Fitting a minibinder to a strand edge on acetylglutamate kinase

The edge of a beta strand offers backbone hydrogen bonds that almost any partner strand could supply. Recognizing one particular edge means also fitting the side chains around it, covering greasy ones without burying an unpaired charge. That is the problem posed by this site on acetylglutamate kinase from Bacteroidota, where a strand lies beside helices bearing both nonpolar and charged residues. The structures and effects described here all come from computer prediction, and none has been measured.

The target sequence, possibly a single domain of the enzyme: MHLIYSFEKAGVLEDATDDNSVIRNINPLIYRSLKERQKVFAGMIPKLDNAFEAIRSGVSKVIIGKGEQLAELITGTAGTTITDAA

The 94-residue starting binder: SEELFKELLRRLPRLILRIGRPESFEERKKRGLRPSSPDDFEVVEINGRQYLREKGGNDYVSLNKVIRVLKLAVRIFPPSEPVIINFDPDPNPQ

Predicted structure:
């Protein structure tokens, strides 16, 4: 099962002012590091928390990005993919 | 158009479509993981623009955006694929 968050930004941005700063992959270690460095916008925390909860509940992948880029989201060439892989 | 939206949604018999801010996966499971049907939604026209809303909901998303995404989804996902697509709401259209 795929969970896709269709979002107005291209994905989770490391720099809010740079649309090219999309983080391609976030696992729990990367997420913790991003929070510790205060690189996660407050609006993204609920999506990321819910994404990891979904992964723990058996969802195969969670993808955050522009829904209009759906083909690229699924192939991993756009957006942010959330996994539990270490 | 609303008729096109309904047709596209019917071609995705295992799609769950949600409009609104993220909910926890536990809340999704409590509501049931049933595929969405056209009857779960209504089209609302505000200032000449068409929006999609879940019945009983207060969150809106551009109907044309949903249609563009569903056209892609029909080509990408086989009918047997369980998929959840959650649209962030557009800013208040008022």
């Amino acid at each position: 099962m795929h969970l896709i968050y269709s979002f107005e930004k291209a994905g989770v941005l490391e720099d809010a002012t740079d649309d090219n700063s999309v983080i391609r992959n976030i696992n729990p270690l990367i997420y913790r590091s991003l929070k510790e460095r205060q690189k996660v916008f407050a609006g993204m925390i609920p999506k990321l928390d819910n994404a990891f909860e979904a992964i723990r509940s058996g969802v195969s992948k969670v993808i955050i990005g522009k829904g209009e880029q759906l083909a690229e989201l699924i192939t991993g060439t756009a957006g942010t993919t959330i996994t539990d892989a270490a | 158009s609303e008729e096109l939206f309904k047709e596209l949604l019917r071609r995705l018999p295992r799609l769950i479509l949600r409009i609104g801010r993220p909910e926890s996966f536990e809340e999704r499971k409590k509501r049931g993981l049933r595929p969405s049907s056209p009857d779960d939604f209504e089209v609302v026209e505000i200032n000449g623009r068409q929006y999609l809303r879940e019945k009983g909901g207060n969150d809106y998303v551009s109907l044309n955006k949903v249609i563009r995404v569903l056209k892609l989804a029909v080509r990408i996902f086989p009918p047997s694929e369980p998929v959840i697509i959650n649209f962030d709401p557009d800013p208040n259209p008022q």

The binder's fourth strand pairs with the target backbone at His2, Ile4 and Ser6. Its second helix faces the target helix running from Lys47 to Ser57, and its third lies near target Glu68 and Leu70. Each step makes substitutions in the binder and compares the result with the reference, the best design so far. Substitutions carry forward only when a variant becomes the reference.

The first step combines Phe25→His and Val69→Ala. Phe25 lies against target Glu53, Ala54, Ser57 and Val59, while Val69 rests on target Gly67. The pair is expected to hurt badly. The variant cannot be placed on the target with confidence, so its contacts are unknown. Both substitutions give up nonpolar surface, which may be the cause.

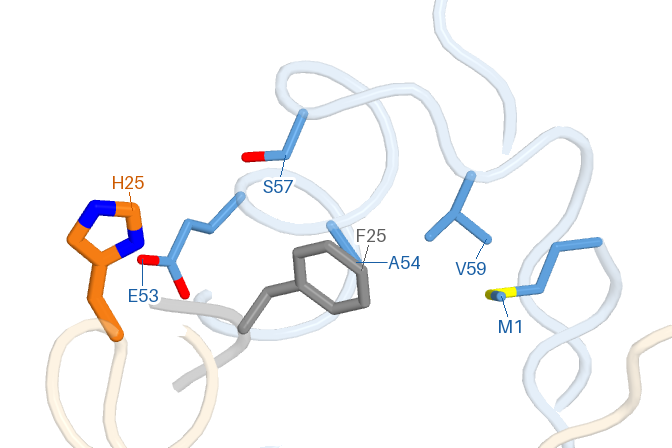
Phe25→His overlaid on the earlier pose near target Glu53, Ala54 and Val59, with the old side chain gray, the new one orange and target residues blue. Throughout, dashed lines are the polar contacts of just the one model drawn; only those that persist from model to model count as bonds in the text.

Val83→Met and Phe87→Gln alter the pairing strand, where Val83 grazes target His2 and Ile4 and Phe87 leans on target Ser6. Together they are expected to reduce affinity. The binder shifts to another pose, with Met83 against target Leu3 and Gln87 just reaching target Met1. The original side chains may help keep the strands in register.

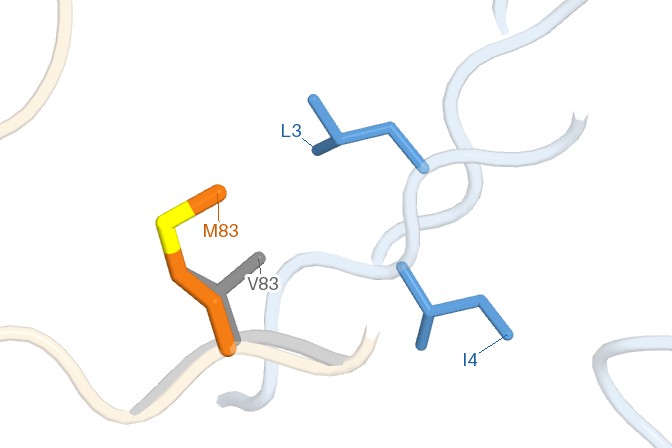
Val83→Met near target Leu3 and Ile4, with the old binder overlaid on the new pose.

Next come Arg68→Lys and Ile84→Met. Binder Arg68 forms a salt bridge with target Glu68. Ile84 touches target Met1 and Leu3, and its backbone bonds to target His2 and Ile4. This variant is expected to hurt. The salt bridge disappears, and Met84 meets target Ile4, Leu70 and Ile74 instead, losing the His2 bond. Binder Phe25 loses contacts too. Flexible methionine may hold the strand less firmly than branched isoleucine.

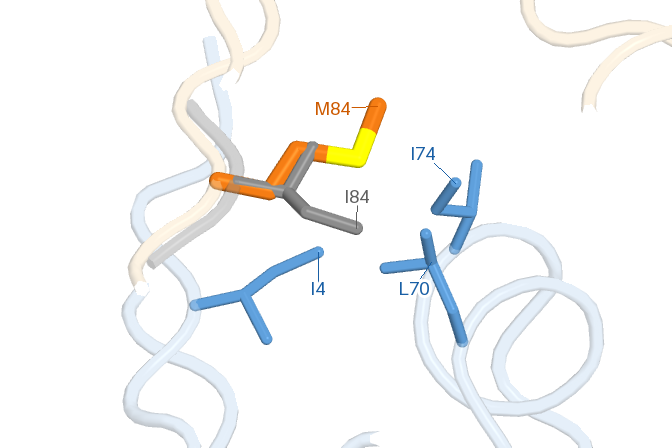
Ile84→Met among target Ile4, Leu70 and Ile74, with the old binder overlaid on the new pose.

Arg68→Gly removes the side chain that bridges to target Glu68. It comes with Asn86→Gln, at a residue that touches target Tyr5 and pairs with the backbone of target Ile4 and Ser6. The combination is expected to enhance affinity and becomes the reference. Gly68 makes no lasting contact, Gln86 keeps what asparagine had, and binder Asp88 gains target Phe7. The salt bridge appears dispensable, though the contacts do little to explain the gain.

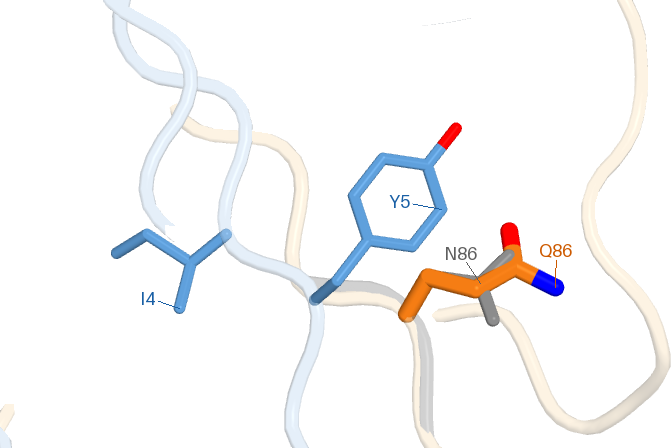
Asn86→Gln beside target Ile4 and Tyr5.

Ala73→Met and Val83→Lys lengthen two lightly engaged residues, the first near target Leu70 and the second near target His2 and Ile4. A large loss of affinity is expected. The pose changes, bringing Met73 to target Leu3 and Lys83 to target Tyr5. Both replacements for Val83 accompany a different pose, suggesting that long side chains fit poorly there, although neither is tested alone.

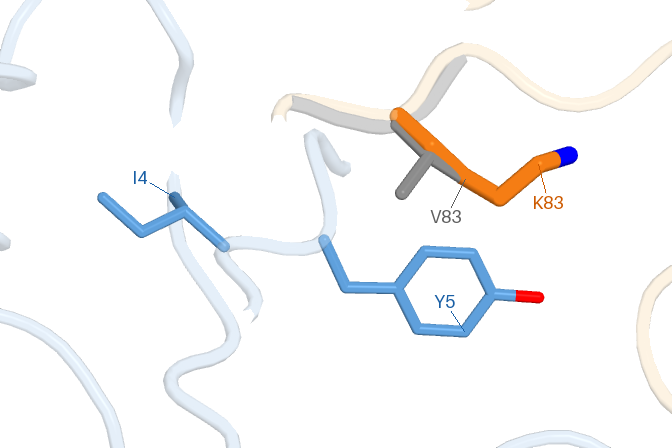
Val83→Lys near target Ile4 and Tyr5, with the old binder overlaid on the new pose.

Asp88→Met and Pro91→Phe make the binder's tail greasier. Asp88 bonds to the backbone of target Ser6, touches target Phe7 and forms a salt bridge with target Lys47, whereas Pro91 has no regular partner. Affinity is expected to stay about level. Met88 keeps the backbone bond and lies against target Tyr5, Phe7 and Lys47, perhaps making up for the lost salt bridge. Phe91 finds no steady partner.

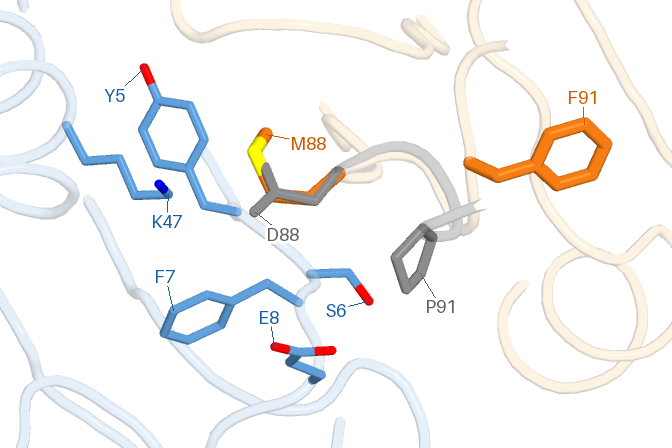
Asp88→Met and Pro91→Phe, shown with target Tyr5, Phe7 and Lys47.

Ser24→Asn changes a residue that skims target Asn50 and Glu53, and Pro91→Glu charges the unengaged tail position. Little difference is expected. Asn24 stays peripheral and Glu91 remains free, which probably explains why, despite a few added contacts elsewhere.

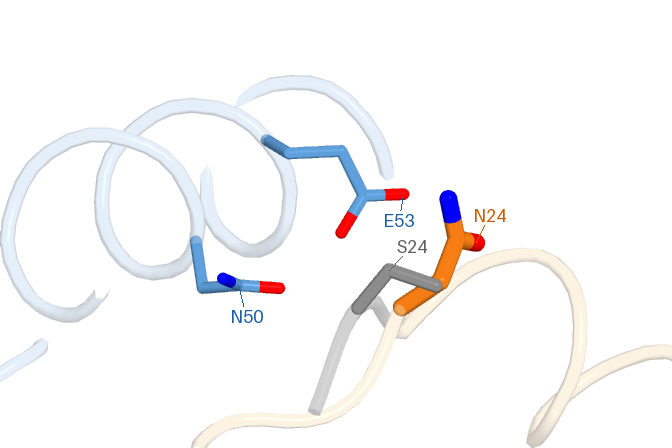
Ser24→Asn near target Asn50 and Glu53.

Phe25→Tyr adds a hydroxyl to a ring that now touches target Met1, Ala54, Ser57 and Val59, while Pro91→Lys revisits the free tail. These substitutions are expected to hurt. Tyr25 loses Met1 but keeps the rest, and Lys91 only brushes target Glu8. Since position 91 has accepted very different residues, the hydroxyl is the likelier cause, perhaps for lack of room.

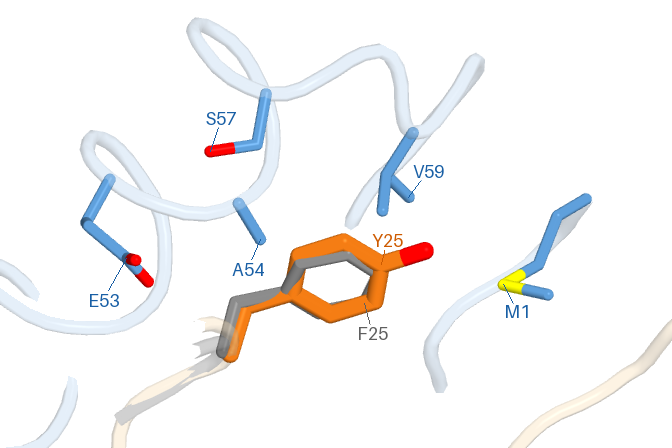
Phe25→Tyr among target Met1, Ala54, Ser57 and Val59.

Ile84→Lys and Ile85→Val change the middle of the strand, where Ile84 covers target Met1 and Leu3 and Ile85 meets target Ile4. This is expected to reduce affinity sharply. Lys84 retains the backbone bonds but loses Met1, Val85 hardly reaches Ile4, and binder Phe25 loses several contacts. Backbone pairing seems insufficient without nonpolar cover around it.

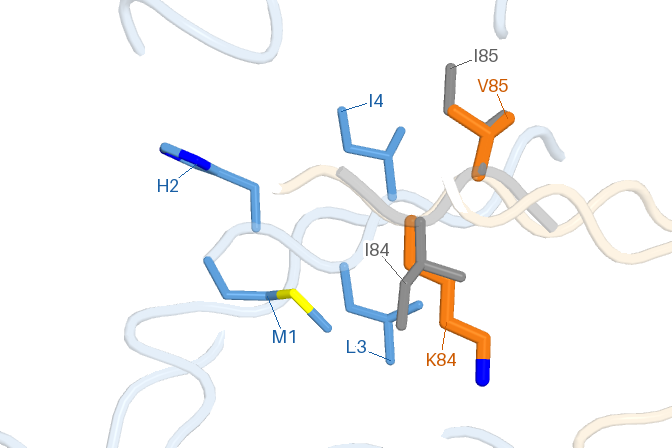
Ile84→Lys and Ile85→Val along target Met1, His2, Leu3 and Ile4.

At the start of the second helix, Arg21→Pro replaces a residue with no steady partner, and Pro22→Leu replaces one touching target Tyr5, Pro46 and Lys47. The pair is expected to help and becomes the reference. Leu22 reaches target Ile64, stays against Tyr5 and Lys47, and makes a backbone hydrogen bond to Tyr5. Binder Glu23 gains a salt bridge with Lys47, while Phe25 trades some contacts for target Leu3. Leucine offers more reach and a backbone NH that proline lacks, and Pro21, though scarcely in contact, may steady the helix entrance.

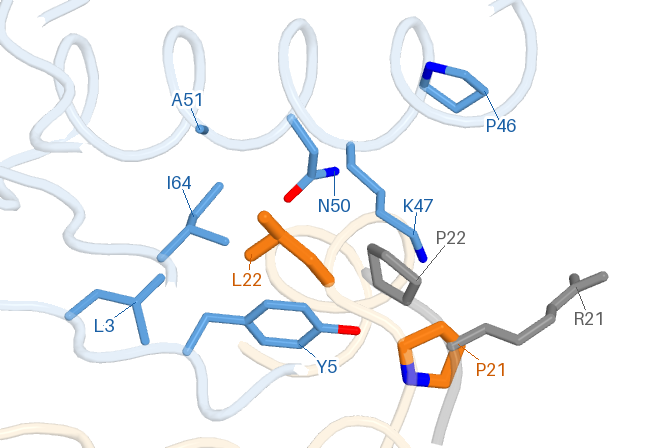
Pro22→Leu and Arg21→Pro near target Tyr5, Lys47 and Ile64.

Leu22→Arg puts a charge at the position touching target Tyr5, Lys47 and Ile64, and Ile85→Thr makes the contact with target Ile4 more polar. The change is expected to hurt severely. No reliable placement emerges. Plausibly, arginine is poorly accommodated in a nonpolar recess beside a lysine, while threonine covers less of Ile4.

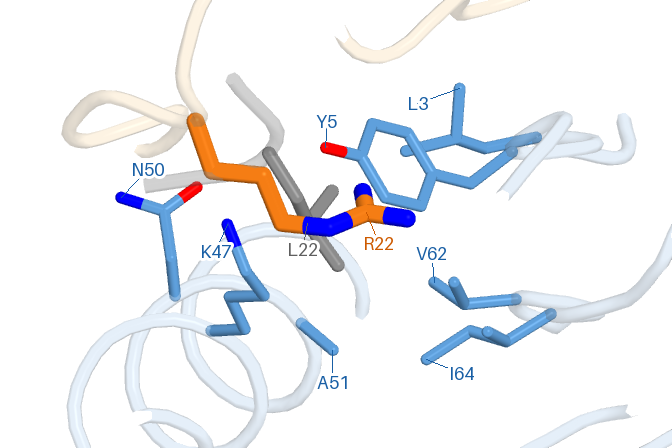
Leu22→Arg overlaid on the earlier pose near target Tyr5, Lys47 and Ile64.

Phe25→Trp and Ala73→Ile both add bulk. Phe25 sits against target Leu3, Ala54 and Val59, and Ala73 is just within reach of target Leu70. Lower affinity is expected. Ile73 meets Leu70 more fully, but Trp25 exchanges Leu3 for target Glu53, and binder Leu22 and Glu26 lose contacts. The larger ring may push the helix out of position.

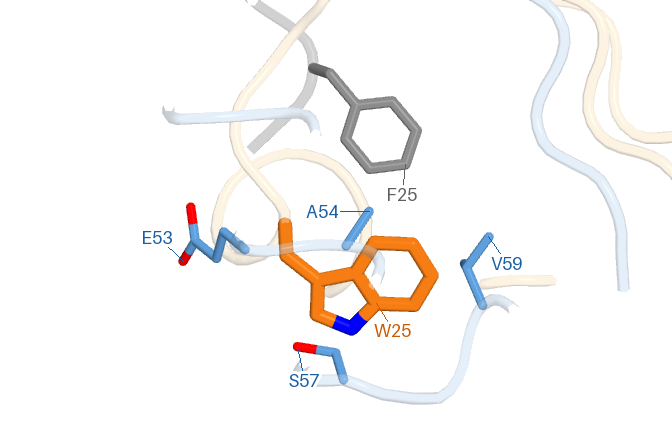
Phe25→Trp near target Glu53, Ala54 and Val59, with the old binder overlaid on the new pose.

Leu72→Gln replaces a residue lying on target Glu68 and Leu70, alongside Pro82→Arg at a glancing contact with target Met1 and His2. This is expected neither to help nor to hurt appreciably. Gln72 hydrogen-bonds to the backbone of Glu68 and Leu70, and Arg82 lies against Met1. Those accessible backbone groups may let a polar side chain stand in for leucine.

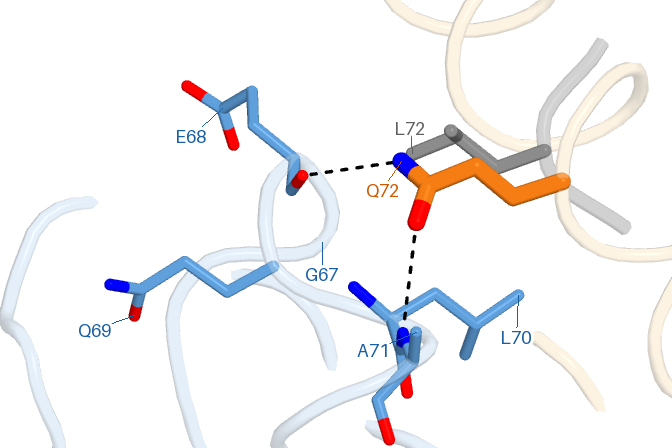
Leu72→Gln beside target Glu68 and Leu70.

Glu26→Lys reverses a charge that sits close to the similarly charged target Glu53, on a residue that hydrogen-bonds to target Ala54 and Ser57. Asp88→Glu lengthens a residue contacting target Tyr5, Ser6 and Phe7. Expected affinity hardly moves. Lys26 loses steady contact, while Glu88 keeps the old partners and bridges to target Lys47 but approaches target Glu8. At each position, gains and losses may cancel.

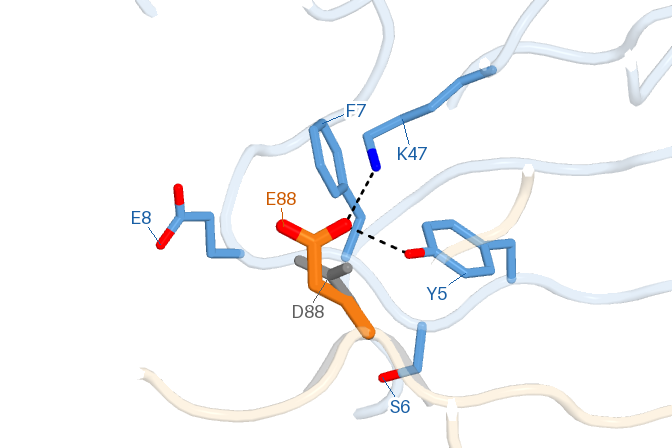
Asp88→Glu among target Tyr5, Phe7, Glu8 and Lys47.

In the next step, Phe77→Lys replaces a ring touching target Ile4, Leu70 and Ile74, and Asp88→Phe adds one at the contact with target Tyr5, Ser6 and Phe7. The combination is expected to reduce affinity. Lys77 has no lasting partner. Phe88 touches target Tyr5 and Lys47 but loses the hydrogen bonds to Tyr5 and Ser6, and binder Leu22 loses its bond to Tyr5. A rigid ring may disturb the end of the strand pairing.

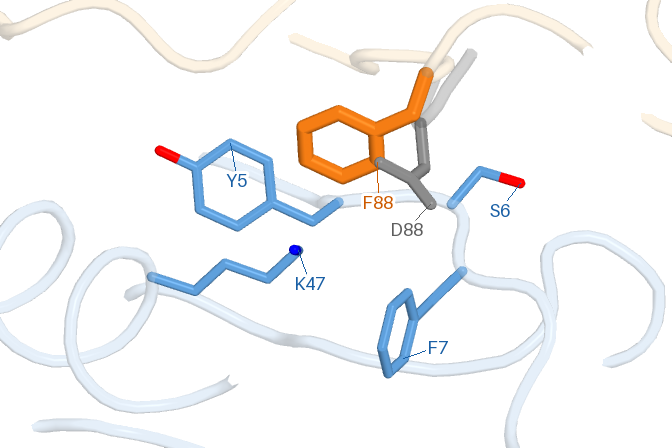
Asp88→Phe near target Tyr5, Ser6, Phe7 and Lys47.

Phe25→Asp and Phe77→Arg put charges in place of two rings, one on target Leu3, Ala54 and Val59, the other on target Ile4, Leu70 and Ile74. Affinity is expected to remain much the same. Asp25 only grazes target Asn50 and Arg77 makes no steady contact, while binder Leu33 and Pro82 pick up target Met1. The contacts do not really explain this tolerance, but it suggests that neither ring is essential.

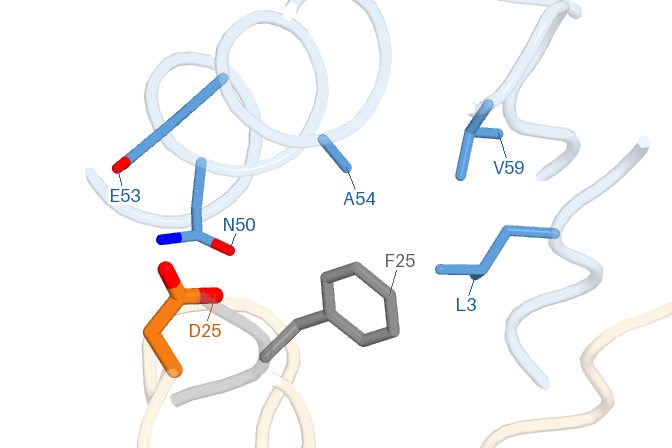
Phe25→Asp shown with target Leu3, Asn50, Ala54 and Val59.

Glu26→Pro removes the acid near target Glu53, Ala54 and Ser57, and Phe77→Leu shrinks the residue on target Ile4, Leu70 and Ile74. The pair is expected to enhance affinity, making this the reference. Pro26 rests against target Asn50 and Glu53, while Leu77 only skims Ile74. Proline may help by keeping contact without charge repulsion, something Lys26 does not manage, but its share cannot be separated from leucine's.

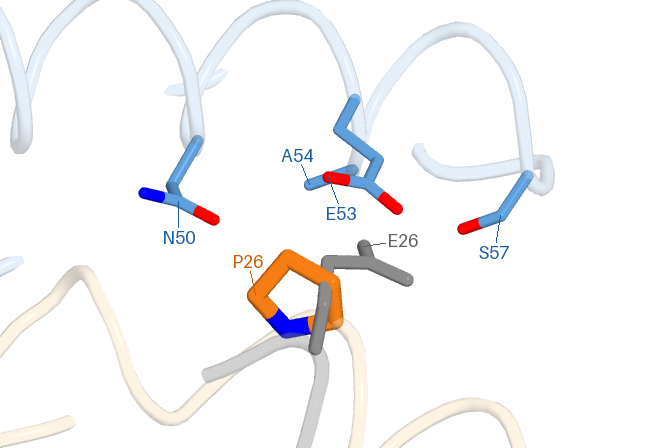
Glu26→Pro beside target Asn50, Glu53, Ala54 and Ser57.

Gln86→Lys changes a strand residue that touches target Tyr5 and pairs with target Ile4 and Ser6. Asp88→Ile replaces one that contacts target Tyr5, Ser6 and Phe7 and again bridges to target Lys47. Together they are expected to hurt greatly. The backbone bonds survive, but Ile88 loses Tyr5 and Lys47, and binder Pro26 loses its contacts. Since methionine is tolerated at 88, losing the acid seems an incomplete explanation. Isoleucine's branching or the added positive charge may matter.

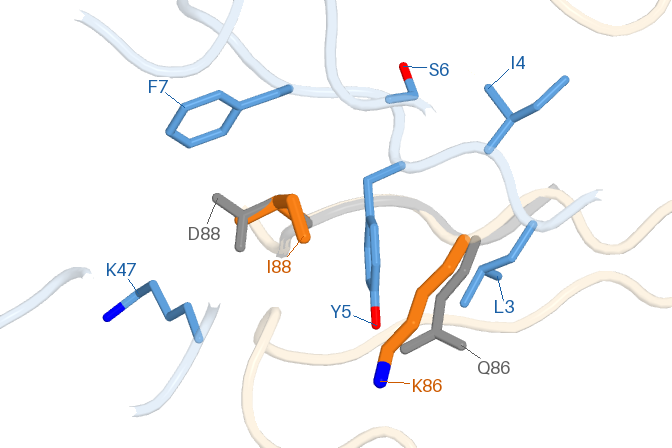
Asp88→Ile and Gln86→Lys near target Tyr5, Ser6, Phe7 and Lys47.

Glu23→Gln neutralizes a residue that touches target Pro46 and Asn50 and bridges to target Lys47, while Val69→Ala trims the contact with target Gly67. The variant is expected to reduce affinity. Gln23 keeps only Asn50, and Ala69 scarcely reaches Gly67. Either loss could be responsible, and both variants containing Ala69 fare poorly.

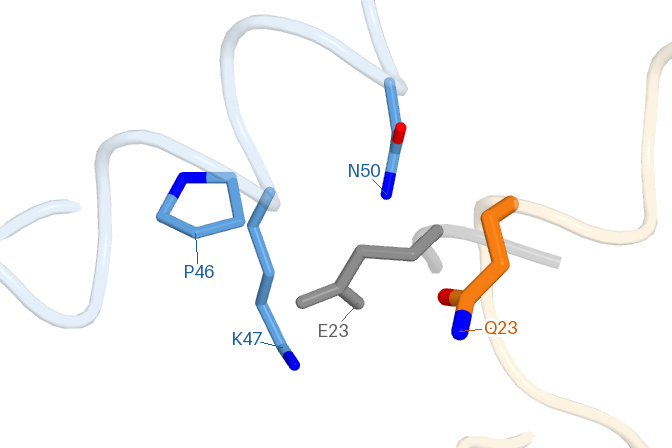
Glu23→Gln near target Pro46, Lys47 and Asn50.

The best design carries Arg21→Pro, Pro22→Leu, Glu26→Pro, Arg68→Gly, Phe77→Leu and Asn86→Gln. Its interface is modelled with confidence, and it is expected to bind far better than the starting design.

Its sequence: SEELFKELLRRLPRLILRIGPLESFPERKKRGLRPSSPDDFEVVEINGRQYLREKGGNDYVSLNKVIGVLKLAVRILPPSEPVIIQFDPDPNPQ

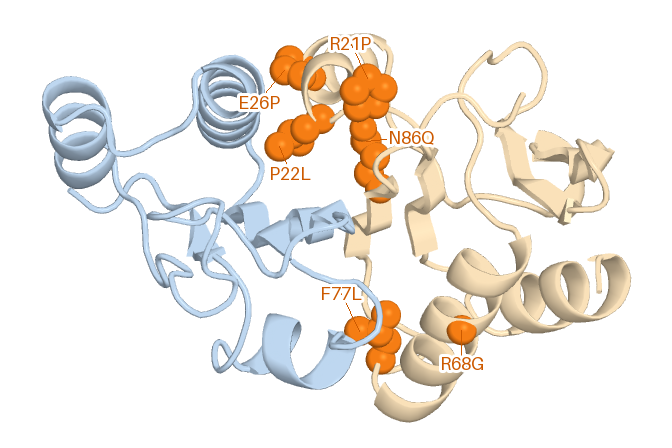
The final complex, with the target pale blue, the binder pale orange and side chains that differ from the start shown as orange spheres.

Because the substitutions come in pairs, preferences at single positions remain inferences. The predictions favor a strand paired with target His2, Ile4 and Ser6, with branched nonpolar residues at binder positions 83 to 85 and glutamine at 86. At binder position 88, aspartate, glutamate and methionine all appear acceptable, each reaching target Tyr5 while preserving the Ser6 backbone bond.

On the second helix, they favor proline at 21, leucine at 22 against target Tyr5, glutamate at 23 beside target Lys47, and proline at 26 against target Asn50 and Glu53. Binder Phe25 suits target Leu3, Ala54 and Val59, though it appears replaceable. On the third helix, they favor keeping Val69 against target Gly67, with leucine or glutamine at 72. Neither a salt bridge from binder position 68 nor a ring at 77 seems necessary.

The predictions argue against positive charges at binder positions 22, 84 and 86, long side chains at 83, smaller ones at 69 and 85, extra bulk at 73, other aromatic rings at 25, and phenylalanine or isoleucine at 88.